The starting design was a 90-residue minibinder set against the globin family profile domain-containing protein of Acrobeloides nanus. The target sequence may represent a single domain of that protein.

Target: MNSLSKYLYNIGERHVKFAARGFKPEYWDIFQDAIEYSLTDHIATLEDFDEKQKADAIAAWRKLALYVITHLKRGFNDLMAKENHHKH

Starting design: NKIDLKDYPFSIFGFAILALWPNYGEKMKKLIKKGELSKEEAEELYKELKIFIKLLEEKIKDDEKKKYFEKTINLMKKNLEKFKKIFGLN

Backbone model:
Amino acid sequence: MNSLSKYLYNIGERHVKFAARGFKPEYWDIFQDAIEYSLTDHIATLEDFDEKQKADAIAAWRKLALYVITHLKRGFNDLMAKENHHKH
Amino acid sequence: NKIDLKDYPFSIFGFAILALWPNYGEKMKKLIKKGELSKEEAEELYKELKIFIKLLEEKIKDDEKKKYFEKTINLMKKNLEKFKKIFGLN
């Protein structure tokens, strides 16, 4: 696990303590959608990229955004699973 | 009844969204200005987003597609400096 993935995993874990206060797992998907939408809008404005370069950039950022969200979800889900074992 | 940002470390994601999505960033800035985020919380968020951007730069440093990431990361840095100025952070 590299430095970015470890950092993201730890951030995901820190969200577990807010589950009882209304944080919902669906919020990860909302954040993923917001990130991907924002990246698509931003890349569309890059005038020095042609349409193929824009498509390539969008694909590269989608892969990186998925990497970000995946490690956040893993940290959240792993700690949620550990805490549910304490409830019997 | 309203979402309290200090009770949710949403703020790391909120500021990542602010950095990437100016329209949602304006809505988040309005919530922050309503006093729902303390200066101390804003300092912590600023530091965390700087770390995220640094780690992102390190991840893409040797990527052959680095040129596709750089303009967007520069936008993130620009928006993070706007956040710093709004809260008078060092």
């Amino acid at each position: 696990m590299n430095s970015l993935s470890k950092y993201l995993y730890n951030i995901g874990e820190r969200h577990v303590k807010f589950a009882a206060r209304g944080f919902k797992p669906e919020y990860w998907d909302i954040f993923q959608d917001a990130i991907e939408y924002s990246l698509t809008d931003h890349i569309a404005t890059l005038e020095d990229f042609d349409e193929k370069q824009k498509a390539d950039a969008i694909a590269a950022w989608r892969k990186l955004a998925l990497y970000v969200i995946t490690h956040l979800k893993r940290g959240f889900n792993d700690l949620m699973a550990k805490e549910n074992h304490h409830k019997h | 009844n309203k979402i309290d940002l200090k009770d949710y470390p949403f703020s790391i994601f909120g500021f990542a969204i602010l950095a990437l999505w100016p329209n949602y960033g304006e809505k988040m800035k309005k919530l922050i200005k309503k006093g729902e985020l303390s200066k101390e919380e804003a300092e912590e968020l600023y530091k965390e987003l700087k770390i995220f951007i640094k780690l992102l730069e390190e991840k893409i440093k040797d990527d052959e597609k680095k040129k596709y990431f750089e303009k967007t990361i520069n936008l993130m840095k620009k928006n993070l400096e706007k956040f710093k100025k709004i809260f008078g952070l060092n």

All structures and binding effects described here were computed, not measured, and may be mistaken.

The binder rested mainly on its third and fourth helices. Helix 3 covered target L4, Y7, L8 and L64, with a salt bridge from binder E48 to target R14, while helix 4 lay across target H42, F49 and W61. An early loop reached target F18, F23 and F31, and helix 1 added scattered contacts. Below, target residues are always labelled as such, and all others belong to the binder.

## Round 1

L20D, E48D and F69E gave a predicted loss against the starting design, which remained the running best. The variant could not be placed reliably. F69 had nestled against target A60, W61 and L64, a nonpolar patch ill suited to a carboxylate, and shortening E48 may have strained its salt bridge. L20 had only grazed target S38. The three effects could not be separated.

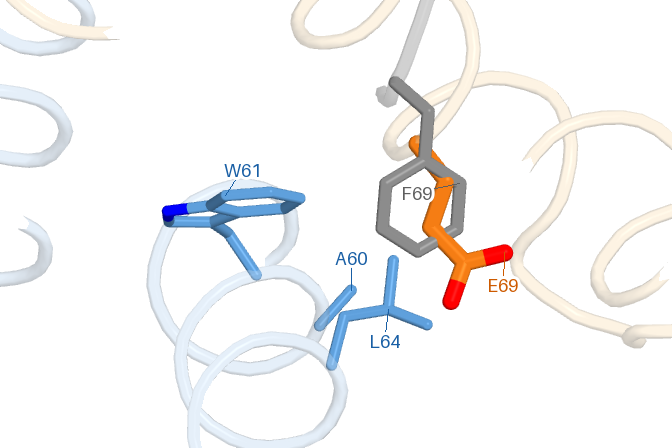
F69E beside target A60, W61 and L64, with the old side chain gray, the new one orange and target residues blue. Here and below, any dashes link polar atoms that lie close in one sampled model; the text follows the consensus of the predictions, so the two can differ.

## Round 2

K71S left predicted binding about the same and was not kept. In helix 4, lysine had leaned on target L46 and formed a salt bridge with target D48. Serine only brushed the leucine, while Y8 gained contact with target Y27. The salt bridge therefore seemed dispensable.

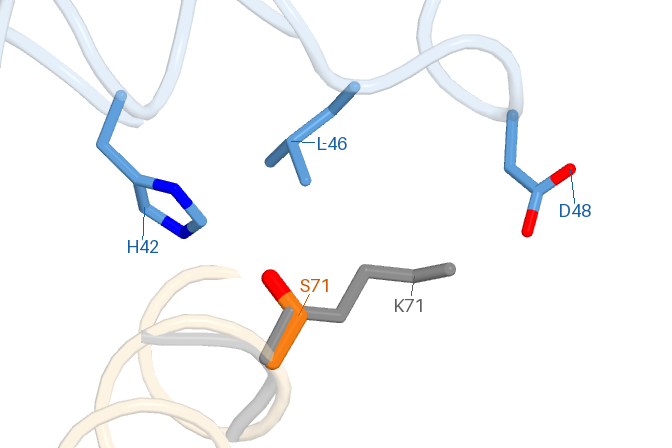
K71S with target H42, L46 and D48.

## Round 3

Combining I51N, F52Y and L55M in helix 3 brought a predicted loss, and the set was dropped. The original residues had together covered target L4, Y7, L8 and V68. Adding an amide and a hydroxyl to this hydrophobic face may have been costly, but no dependable binding arrangement emerged to show how.

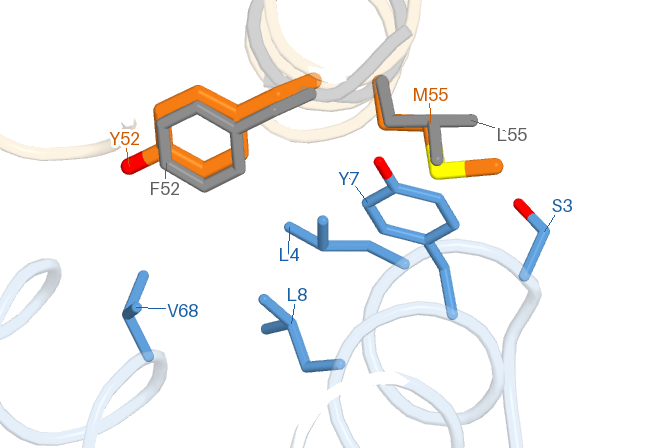
F52Y and L55M with target S3, L4, Y7, L8 and V68.

## Round 4

I60W and T72W produced a large predicted loss and were discarded. I60 had made no consistent contact, whereas T72 had fitted against target H42 and W61, hydrogen bonding to the histidine. Tryptophan plausibly overfilled that space, although the mutations were not tested apart and the variant's placement was uncertain.

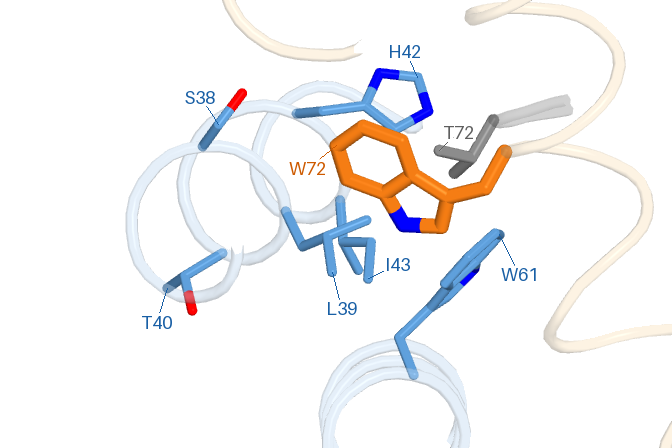
T72W laid onto the earlier design's pose, near target L39, H42, I43 and W61.

## Round 5

I12K and K59F yielded a predicted gain and became the running best. F59 retained the lysine's contacts with target L4, L64 and Y67 and added target N2, while position 12 lost its hold on target I11. The binder shifted, bringing L18, W21 and P22 against target F31, I35 and H42, respectively, and taking L56 and M76 off target W61. Removing a charge from the nonpolar surroundings of position 59 may have helped, but neither mutation was isolated.

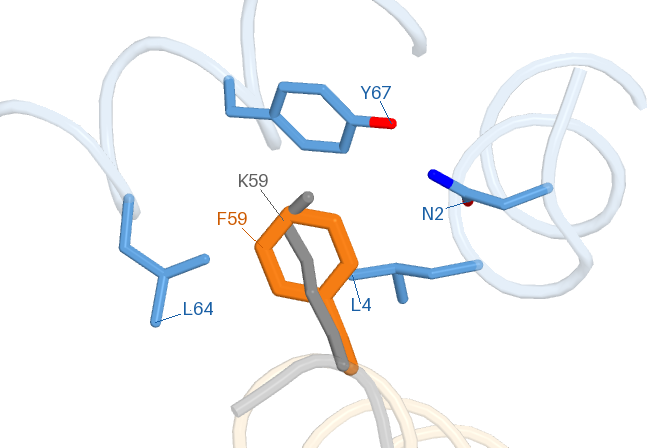
K59F with target N2, L4, L64 and Y67.

## Round 6

With G14D, W21F and N23P came a predicted gain, and all three were carried forward. Where glycine had scarcely reached target F31, D14 in helix 1 lay against it and hydrogen bonded to target H15. F21 kept the tryptophan's hydrophobic partners, target I35, L39 and W61, and gave up target S38, on which the loop residue P23 now settled. The added hydrogen bond and redistributed packing could both have contributed.

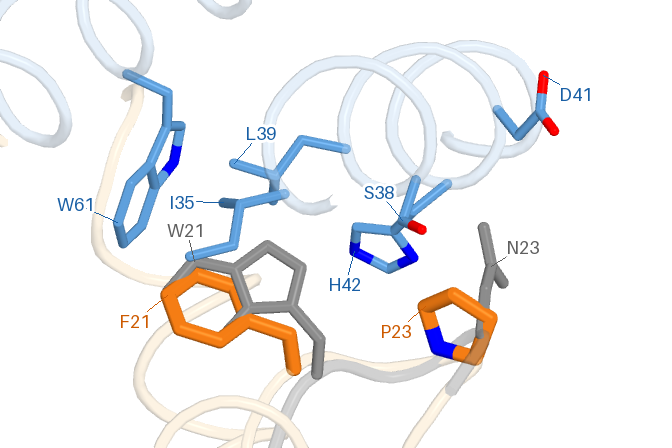
W21F and N23P with target I35, S38, L39, D41, H42 and W61.

## Round 7

A19G made no appreciable difference to predicted binding, so the running best stood. Neither alanine nor glycine at this helix 1 position had a lasting contact with the target.

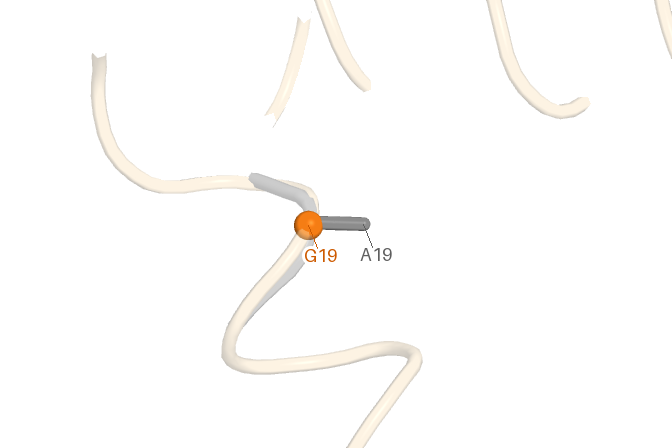
A19G, with no target residue near enough to be drawn.

## Round 8

Pairing A19G with I51E was also neutral in the prediction, and neither was retained. Glutamate lay against target Y7 as isoleucine had, and F13 gained contact with the same ring. The methylene groups of glutamate may have supplied enough packing surface.

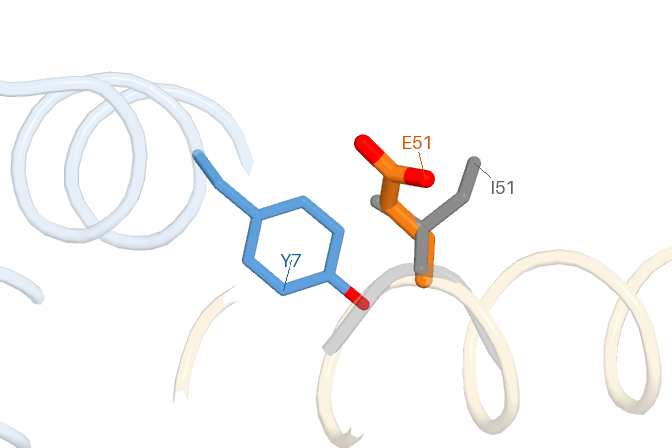
I51E beside target Y7.

## Round 9

A19G, P22R and I51E led to a predicted loss and were set aside. Comparison with round 8 pointed to P22R, at least in this combination. Proline had rested on target H42, but arginine only skimmed target H15 as the binder moved. E51 still met target Y7 and helix 1 found new contacts, while I3, L5 and Y8 lost target I30, A34 and Y27, respectively. A long, positive side chain apparently suited this loop poorly.

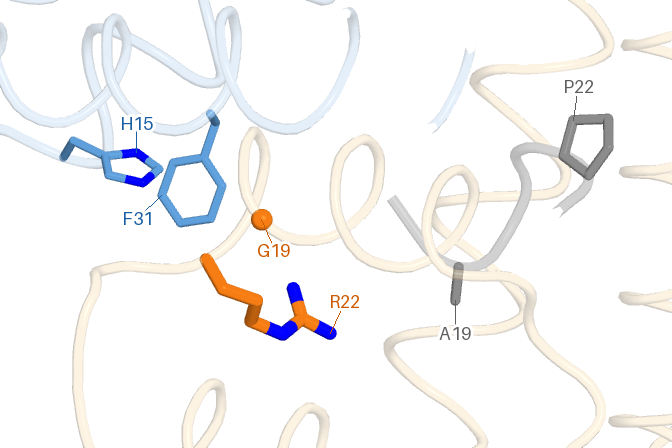
P22R and A19G near target H15 and F31, with the old binder laid onto the new pose.

## Round 10

After F59Q, predicted binding was essentially unchanged, and F59 stayed. Glutamine preserved packing with target L4 and Y67, lost target L64 and hydrogen bonded to target N2. An aromatic ring thus appeared unnecessary here, perhaps because the polar interaction offset the reduced packing.

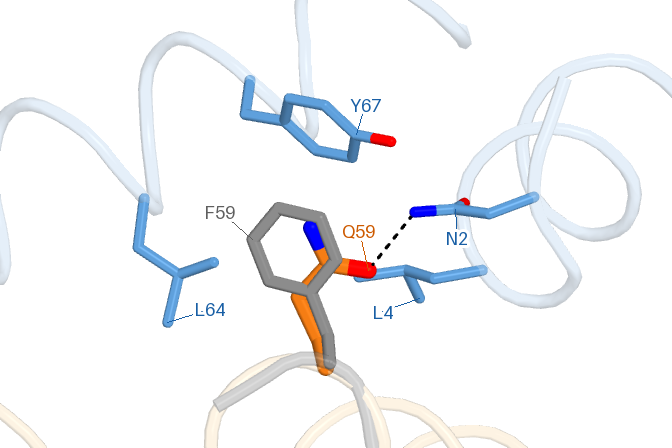
F59Q with target N2, L4, L64 and Y67.

## Round 11

F10Q, F59Y and I60T resulted in a predicted loss and were not adopted. F10 had sat among target F23, Y27 and F31, whereas glutamine made only glancing contact with the last. Y59 kept most of the phenylalanine's partners, and T60 just reached target L64. Lost aromatic packing at position 10 was the likeliest cause, though it was not tested alone.

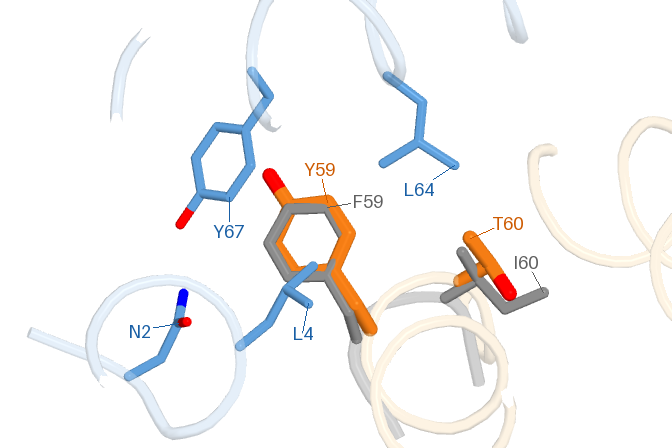
F59Y and I60T with target N2, L4, L64 and Y67.

## Round 12

P22D alone gave a predicted gain and joined the running best. Aspartate gave up the proline's contact with target H42 and only grazed target S38. However, P23 now lay against target D41 and H42, and Y24 also reached target D41. The benefit was probably indirect, with replacement of a rigid proline letting its neighbours settle closer.

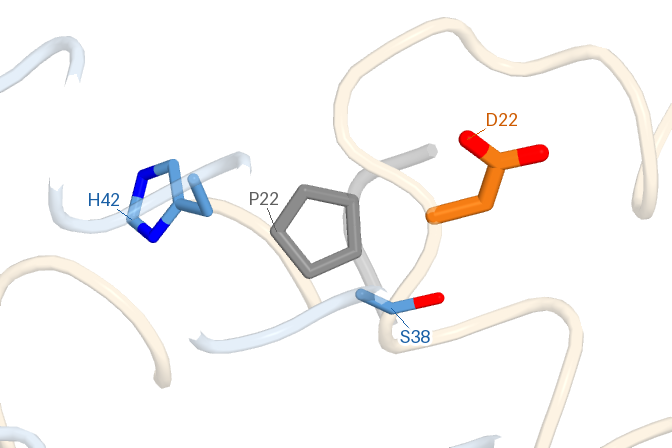
P22D with target S38 and H42.

## Round 13

Y8F, I51M and K71E had little net predicted effect and were not kept. Position 8 lost target Y27, while methionine maintained contact with target Y7. E71 still touched target L46 but lost target F49 and the salt bridge to target D48. As in round 2, that charge pair seemed to matter little.

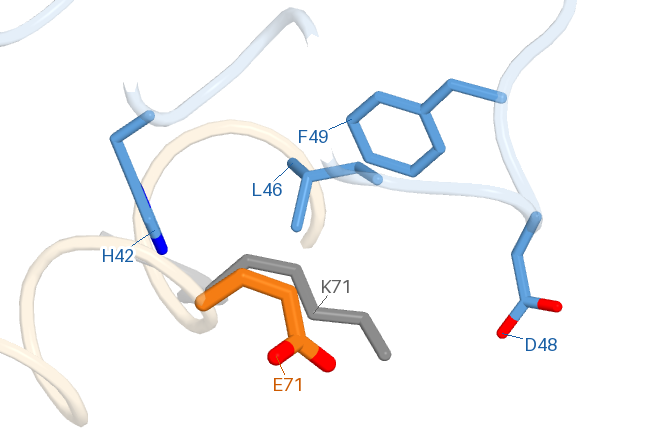
K71E with target H42, L46, D48 and F49.

## Round 14

The prediction for P9S was level with the running best, which kept its proline. Proline had touched target Y27 and made a backbone hydrogen bond to target R21. Serine bonded to that arginine's backbone and lay against target F23, apparently an even exchange.

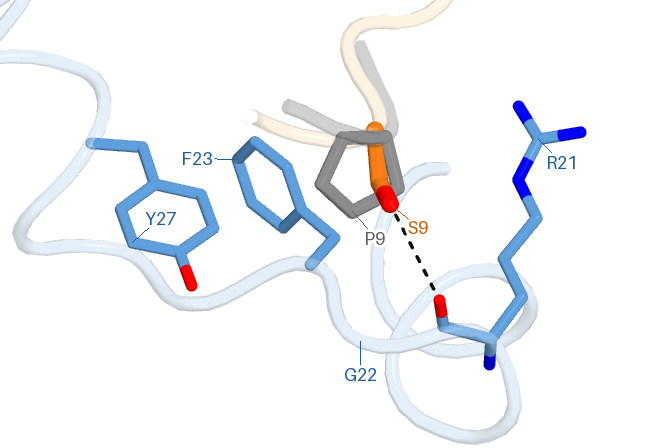
P9S with target R21, G22, F23 and Y27.

## Round 15

F21Y and E48R caused a large predicted loss and were rejected. Position 21 left target I35, L39 and W61 for target Y7 and I11, hydrogen bonding to the tyrosine. Position 48 lost both its salt bridge to target R14 and its backbone hydrogen bond to target Y7. The binder shifted, detaching S11 from target H15 and F18. A hydroxyl disfavored in the hydrophobic site, repulsion between arginines, or both could have been responsible.

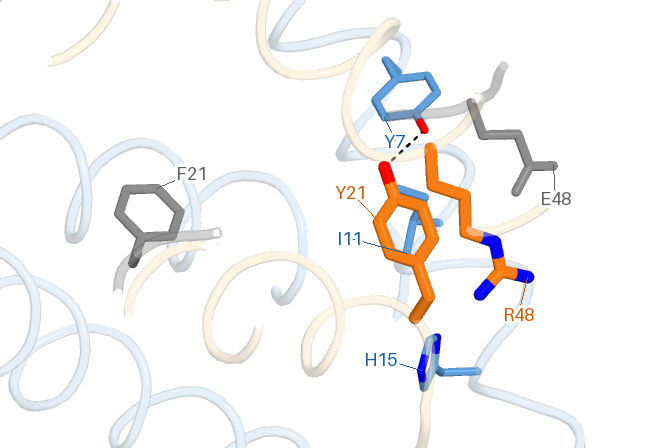
F21Y and E48R near target Y7, I11 and H15, with the old binder laid onto the new pose.

## Round 16

D22G with K65I showed a large predicted loss, leaving the running best in place. Position 65 only brushed target A60 before and after, and G22 had no stable contact, so direct interactions explained little. P23 and Y24 lost target D41, and T72 lost target L39. Glycine may have made its loop too flexible, although K65I could not be ruled out.

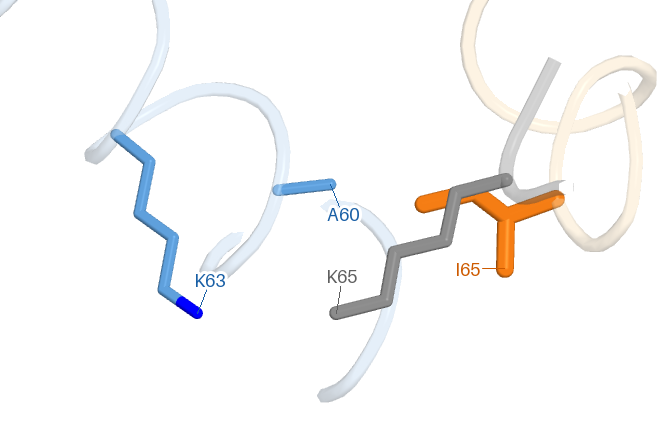
K65I with target A60 and K63.

## Round 17

F10Y brought neither a predicted gain nor a loss and was not carried forward. Tyrosine stayed against target F23 and Y27 but lost target F31, while F52 lost target L4. Considered alongside round 11, this suggested that keeping an aromatic ring preserved enough of the packing.

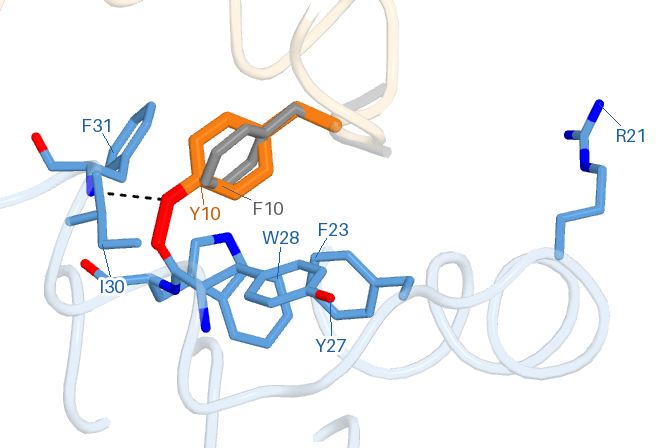
F10Y with nearby target residues, including F23, Y27 and F31.

## The final design and what the target favored

The best design overall came from round 12. It carried I12K, G14D, W21F, P22D, N23P and K59F, and showed a large predicted gain over the start, with a confidently modelled interface.

Final design: NKIDLKDYPFSKFDFAILALFDPYGEKMKKLIKKGELSKEEAEELYKELKIFIKLLEEFIKDDEKKKYFEKTINLMKKNLEKFKKIFGLN

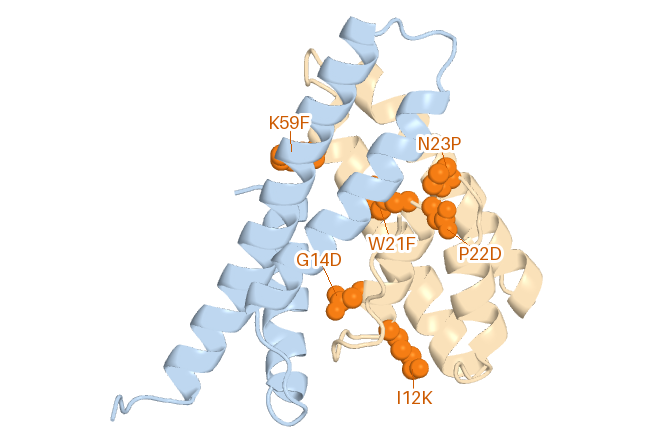
The final complex, with the target pale blue, the binder pale orange and side chains that differ from the start as orange spheres.

The predictions favored a broad hydrophobic interface: an aromatic residue at position 10 against target F23 and Y27, phenylalanine at 21 against target I35, L39 and W61, nonpolar F52 and L55 over target L4 and Y7, and F69 against target W61 and L64. Polar contacts complemented this packing, with D14 bonding to target H15, acidic E48 pairing with target R14, and compact T72 bonding to target H42 and W61. Most of these preferences were inferred from grouped mutations. Single mutations supported aspartate at 22, ahead of P23, and either phenylalanine or glutamine at 59. Positions 9, 19 and 71 tolerated the replacements tried, and 51 accepted glutamate or methionine.

The predictions disfavored combinations that added polarity at 21, 52 or 69, removed the ring at 10, placed bulk at 72, shortened the acid or reversed its charge at 48, or put arginine or glycine at 22.